Scientist: The target is CheD, a probable chemoreceptor glutamine deamidase from Alphaproteobacteria, and the binder is a 94-residue minibinder.

The target sequence is: MVTPIREEFIHVIQGQFRIADKSTQVLSTLLGSCVAACMSDPVLGIGGMNHFLLPGNDPNSTNNVKYGAHSMEQLVNALLRRGAARERLEAQLFGGANIVQGLTKIGDSNCLFARKFVQDEGFKLVREDLGGTRGRKIRFKPSTGAVVVEPIDALAADTATRSPSRRSPSVTSGDVDLF

The starting design is: SNELRLLAYRRLSRDRRVITFRFDGEEYVLDVVVDGDTITLVATAGDEELVLVVRRDDDRWIEARNEGLDGPRRDVVAQTIASVYLYAVYVLDQ

In silico complex, binder last:
């Protein structure tokens, strides 16, 4: 008997990491200048995603290196605790756009850090989609290693929220006051 | 800590959102107004104010005003504001 399978979407916000260890789980995030590392063990079909933004625009500063390394190490260590083999881990990198005009290219700094970390630590980098000027919505399914990347912008986001799923602003069910 | 924490979200209308968040030890109020082809995002914390504008025709985020933020912090706060807005619209409004 075949039953419909519903995917479980797990959203990763800035500063978090999340692990997916079930074949129905999909990790998703929205990226501007932040970088997401999607890491998986293709033998076990488990993985995780982080979402980080360096606290400054010099990727080589002690503070930025320490912060970025901590974000990556949390993700890696969580995977290892779940039985992943370090030598099997595959990394995919996304994000790092320079979306705000007239600023220093902070997205470039995030990209440079992420690439260097993966290289220095010897992880297998199997895909990257970094840089540019447009935001990205990504969905990562660790059980297959698949990542879907969609460009996004503020106009597309506004159009999406005006669809039939809209709730009345005067109704509390449509408002979220605290998390 | 440097973790982004969303504290409150209120969608006042189709065209108006207010998000309160904590980032890097500061509590920001982000007031978002959509007016035709323009989205204006005003973030305030204490004496700091950063205003970003996004126009419909090219979807580029432009800094319109900055009080009290230096260059490196301005860049990080601007990127965080954009992330918070996109999260509100793509995740919280669903």
């Amino acid at each position: 008997m075949v039953t419909p399978i519903r995917e479980e979407f797990i959203h990763v916000i800035q500063g978090q990491f999340r692990i997916a260890d079930k074949s129905t789980q999909v990790l998703s995030t929205l990226l501007g200048s932040c970088v997401a590392a999607c890491m998986s063990d293709p033998v076990l079909g488990i993985g995780g995603m982080n979402h980080f933004l360096l606290p400054g625009n010099d990727p080589n500063s002690t503070n930025n290196v320490k912060y970025g390394a901590h974000s990556m190490e949390q993700l890696v260590n969580a995977l290892l605790r779940r039985g992943a083999a370090r030598e099997r881990l595959e990394a995919q990198l996304f994000g790092g756009a320079n979306i705000v005009q007239g600023l220093t290219k902070i997205g470039d700094s995030n990209c440079l850090f992420a690439r260097k970390f993966v290289q220095d630590e010897g992880f297998k980098l199997v895909r990257e989609d970094l840089g540019g000027t447009r935001g990205r919505k990504i969905r990562f399914k660790p059980s297959t290693g698949a990542v879907v990347v969609e460009p996004i912008d503020a106009l597309a986001a506004d159009t999406a929220t005006r669809s039939p799923s809209r709730r009345s602003p005067s109704v509390t069910s449509g408002d979220v006051d605290l998390f | 800590s440097n973790e982004l924490r969303l504290l409150a979200y209120r969608r006042l209308s189709r065209d108006r959102r207010v998000i309160t968040f904590r980032f890097d030890g500061e509590e920001y109020v982000l007031d978002v107004v959509v007016d035709g082809d323009t989205i204006t995002l005003v973030a305030t914390a204490g004496d700091e104010e950063l205003v970003l504008v996004v126009r419909r025709d090219d979807d580029r985020w432009i800094e319109a005003r900055n009080e009290g933020l230096d260059g490196p912090r301005r860049d990080v706060v601007a990127q965080t504001i954009a992330s918070v807005y996109l999260y509100a619209v793509y995740v919280l409004d669903q």

Where do they meet?

Colleague: Largely on CheD's loops, which are met by the binder's helix and several of its strands. All structures and binding effects discussed here are computed predictions rather than measurements.

Scientist: What does R74M do? In the binder's helix, R74 rests against target L103.

Colleague: This mutant is predicted to bind far more weakly than the start, which remains the running best. It has no reliable pose, so its contacts are unknown. Methionine could suit a leucine neighbour, which suggests that arginine's charged end supplies something more.

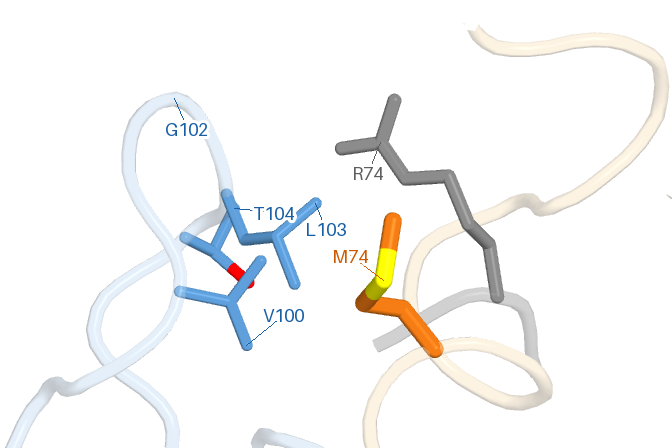
R74M is laid onto the starting pose near target L103 and T104, with the old side chain gray, the new one orange and target residues blue. Dashes in these pictures mark polar contacts in a single prediction; the text goes by what most predictions agree on, which may be fewer bonds.

Scientist: And Q79H? That helix glutamine sits against target S33, L53 and I106.

Colleague: It is predicted to bind more tightly and becomes the running best. Histidine lies against target S33, L103 and I106, hydrogen bonding to S33 and the T104 backbone. A flat ring with polar nitrogens plausibly suits this partly polar, partly greasy patch. The pose also shifts, adding a salt bridge between binder R17 and target D158, so the benefit may not all be local.

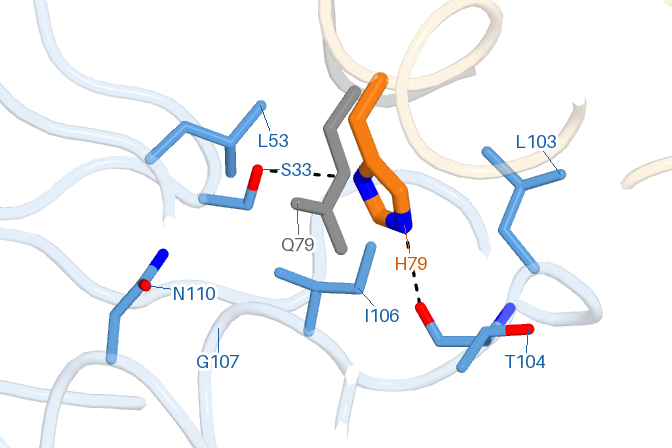
Q79H is shown with target S33, L53, L103, T104 and I106.

Scientist: What about A8L in the first strand, where alanine only grazes target V171?

Colleague: The mutant is predicted to bind far more weakly, so alanine stays. No dependable pose emerges. Leucine may be too bulky here, either for the interface or for the binder's own fold.

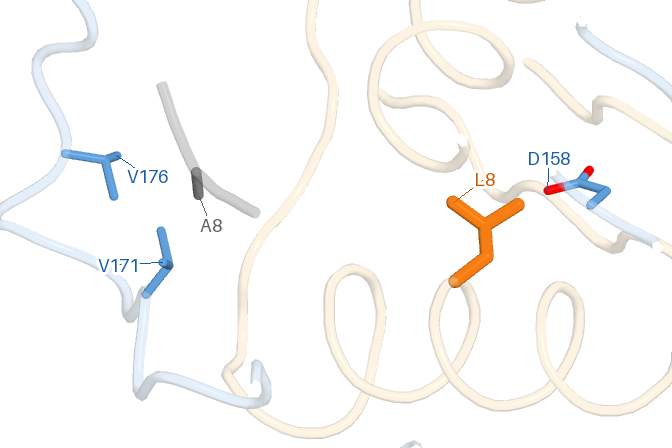
A8L is laid onto the earlier design's pose near target D158, V171 and V176.

Scientist: E3D shortens a loop residue that touches target G15. What follows?

Colleague: Predicted binding is about the same, and glutamate is kept. Aspartate hydrogen bonds to target Y67. In a shifted pose, binder W61 gains a backbone hydrogen bond with target I99, while binder R60 loses its bond to target Q101. The exchanges may simply cancel.

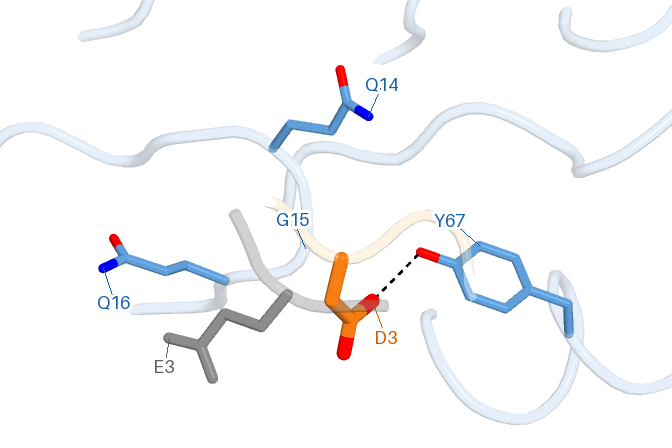
E3D is shown with target Q14, G15, Q16 and Y67.

Scientist: How about S13G? This first-strand serine has no consistent contact with the target.

Colleague: With glycine, the design is predicted to bind more tightly, so S13G joins Q79H in the running best. Glycine merely brushes target V171, but the pose moves. Binder L7 and Y9 gain backbone hydrogen bonds with target F179 and D177, respectively, and binder L6 meets that phenylalanine. Glycine's flexibility may help the strand pair with the target's tail.

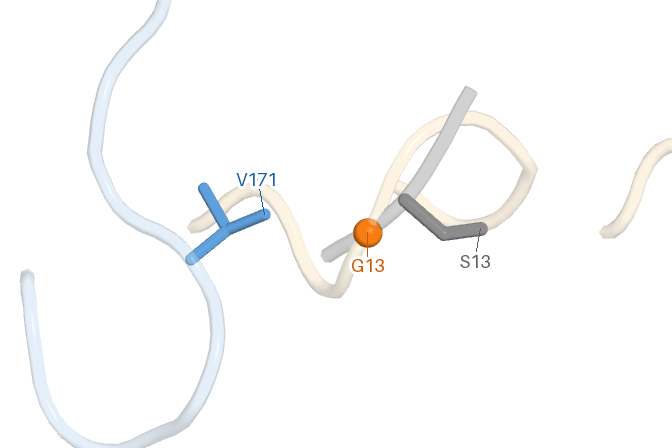
S13G is shown with target V171.

Scientist: What happens with I62T, in the sixth strand, where isoleucine leans on target Q101?

Colleague: It is predicted to bind more weakly than the running best and is set aside. Threonine still touches target Q101, but contacts elsewhere rearrange, and binder L4 loses its backbone hydrogen bond with target Q14. The local contact doesn't explain the result.

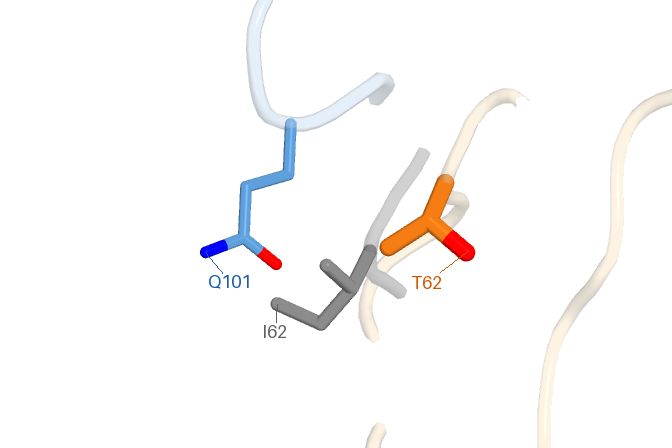
I62T is shown beside target Q101.

Scientist: In the helix, binder S83 hydrogen bonds to target Q14. What does S83Q do?

Colleague: That mutant is predicted to bind more weakly, so serine remains. Glutamine bonds to the backbone of target L30 instead, and the salt bridge from binder R56 to target D153 disappears. The longer side chain probably overshoots the partner that serine reaches.

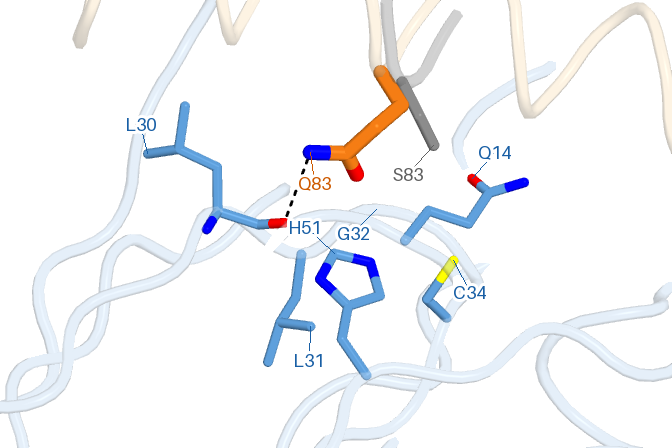
S83Q is shown with target Q14, L30, L31 and H51.

Scientist: Binder T80, a helical turn away, also hydrogen bonds to target Q14. And T80Q?

Colleague: The glutamine version is expected to bind more weakly and isn't kept. The bond to target Q14 survives, but binder H79 loses target L53, and binder L86 loses target L30. Making the same bond with a longer side chain may disturb how the helix sits.

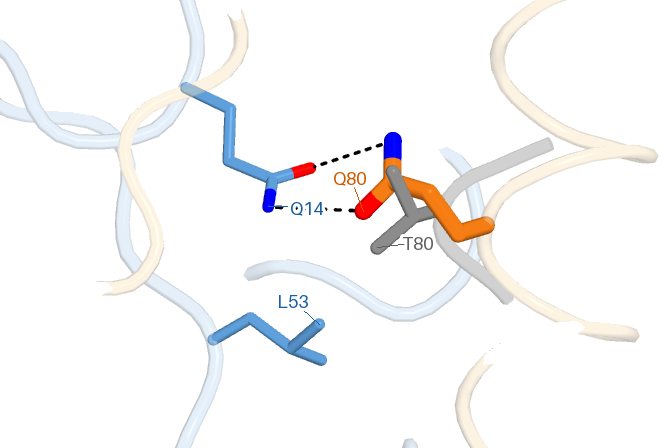
T80Q is shown with target Q14 and L53.

Scientist: What of D75S? That helix aspartate touches target T104 and hydrogen bonds to it.

Colleague: Predicted binding hardly changes, and the running best stands. Serine only skims target T104 and I106. Binder L52 picks up target L103, while binder L86 loses packing. The aspartate's hydrogen bond appears dispensable.

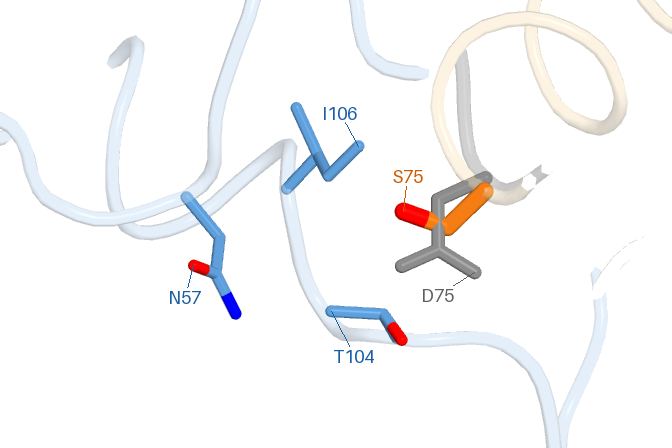
D75S is shown with target N57, T104 and I106.

Scientist: At the helix's end, binder D93 makes only glancing contact with target S168. How does D93Q fare?

Colleague: It is predicted to bind more weakly, so aspartate stays. Glutamine just reaches target A160 and S163, and such faint contacts explain little. One possibility is that the negative charge helps at a distance, since this stretch of the target is rich in arginine.

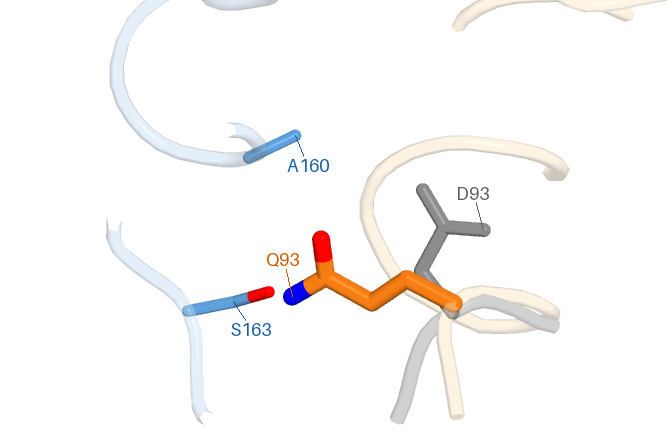
D93Q is shown with target A160 and S163.

Scientist: And Q94W next door, where the terminal glutamine brushes target R162?

Colleague: There is no appreciable change in predicted binding, and the edit is left out. Tryptophan finds no lasting partner on the target. A large ring probably offers little at a chain end with nothing to bury it against.

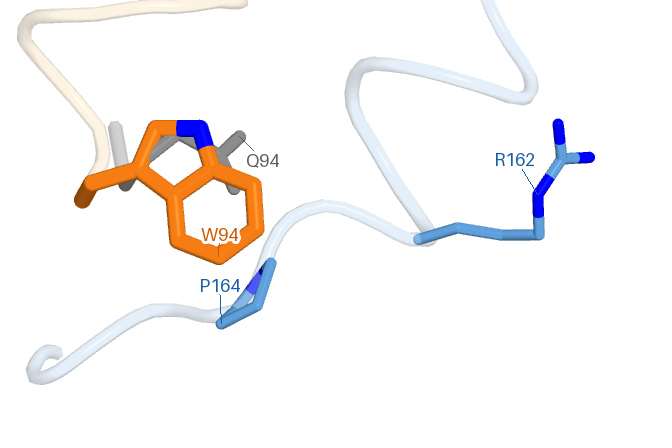
Q94W is shown with target R162 and P164.

Scientist: In the helix, binder Y90 lies against target L30 and I152 and hydrogen bonds to the target's D153 backbone. What does Y90Q change?

Colleague: The mutant is predicted to bind about as tightly, so tyrosine is retained. Glutamine loses the hydrogen bond but still contacts target L30 and I152. Covering that patch seems not to require an aromatic ring.

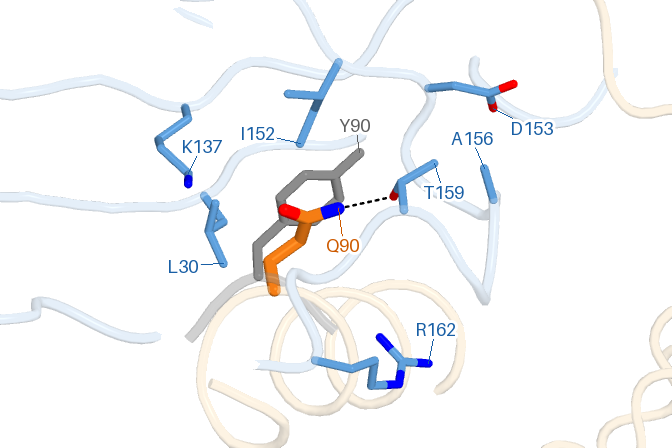
Y90Q is shown with target L30, I152 and D153.

Scientist: What about R56H? This fifth-strand arginine forms a salt bridge with target D153.

Colleague: With histidine, the design is predicted to bind more weakly, and arginine stays. Histidine settles against target L155, the salt bridge is gone, and binder D59 now sits near the similarly charged target D153. Being shorter and mostly neutral, histidine probably cannot offset that acid as arginine does.

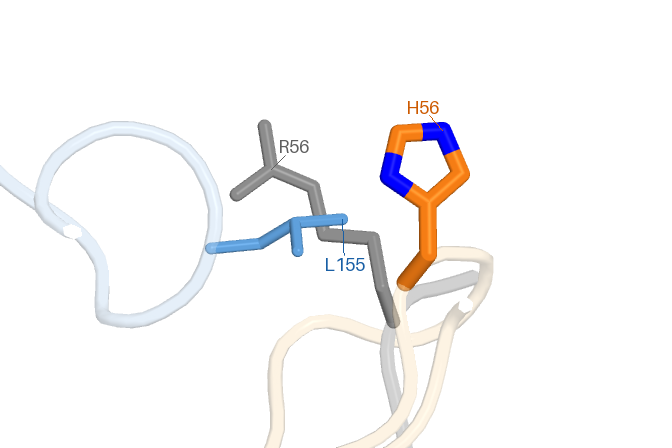
R56H is shown near target L155, with the old binder laid onto the new pose.

Scientist: In the helix, binder A82 scarcely reaches target I99. What comes of A82I?

Colleague: This mutant is predicted to bind more tightly and becomes the running best, carrying Q79H and S13G too. Isoleucine makes fuller contact with target I99, and binder E63 gains target L103. Filling space beside a hydrophobic residue likely outweighs the losses, which include binder L86's contacts with target L30 and L31.

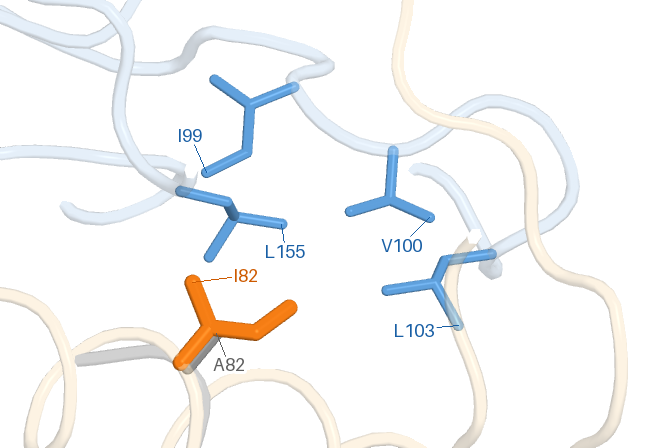
A82I is shown with target I99, V100, L103 and L155.

Scientist: And Y87Q, where the helix tyrosine rests on target I13?

Colleague: It is expected to bind more weakly, so tyrosine remains. Glutamine still touches target I13 and adds a hydrogen bond to target H11, but binder L7 loses its backbone bond with target F179. The broad ring may seat the binder better than an extra polar contact does.

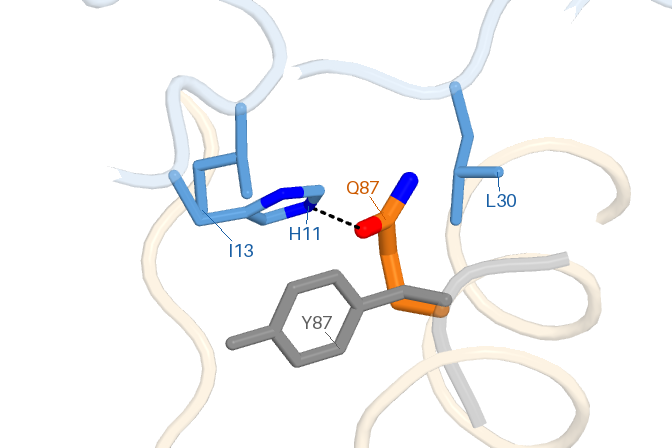
Y87Q is shown with target H11, I13 and L30.

Scientist: What does I62T do with A82I present? Here binder I62 only grazes target V100 and Q101.

Colleague: Predicted binding is essentially unchanged, and isoleucine is kept. Threonine contacts target Q101, while binder T80 loses some packing against target Q14. This time binder L4 keeps its backbone bond, so the earlier penalty may reflect how that design rearranged more than threonine itself.

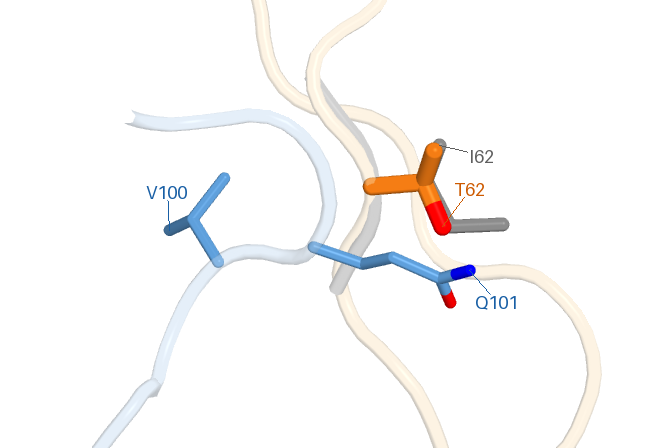
I62T is shown with target V100 and Q101.

Scientist: Which design comes out best overall?

Colleague: The one with S13G, Q79H and A82I. It is predicted to bind far more tightly than the start, with a confidently modelled interface.

Its sequence is: SNELRLLAYRRLGRDRRVITFRFDGEEYVLDVVVDGDTITLVATAGDEELVLVVRRDDDRWIEARNEGLDGPRRDVVAHTIISVYLYAVYVLDQ

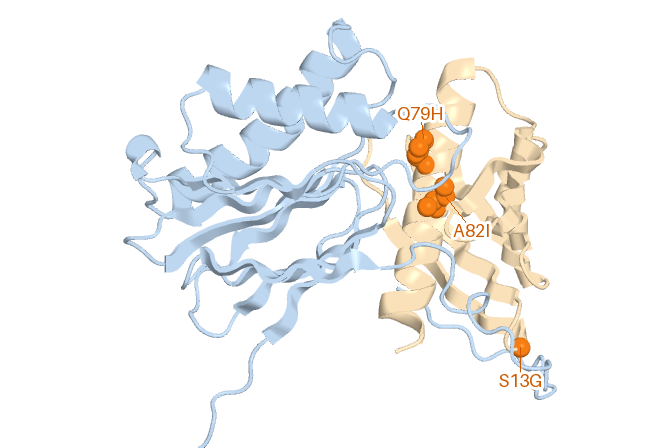
The whole final complex is shown with the target pale blue, the binder pale orange and the side chains that differ from the start as orange spheres.

Scientist: So what does this target want from a binder?

Colleague: The predictions favor a closely fitted helix. That means histidine at binder position 79 for target S33 and T104, and a hydrophobic isoleucine at 82 for target I99. Short hydroxyl side chains at 80 and 83 suit target Q14, and tyrosine at 87 suits target I13.

In the binder's strands, they favor glycine at 13, with L7 and Y9 pairing along the target's tail, and arginine at 56 opposite target D153. Binder W61 and E63 also make backbone bonds with target Q101, though no edit tests them.

They argue against methionine replacing binder R74, leucine replacing A8, histidine at 56, and glutamine at 80, 83, 87 or 93. Binder positions 3, 75, 90 and 94 tolerate the edits tried, while threonine at 62 is neutral at best. Side-chain size and fit appear to count for more here than simply adding a hydrogen bond.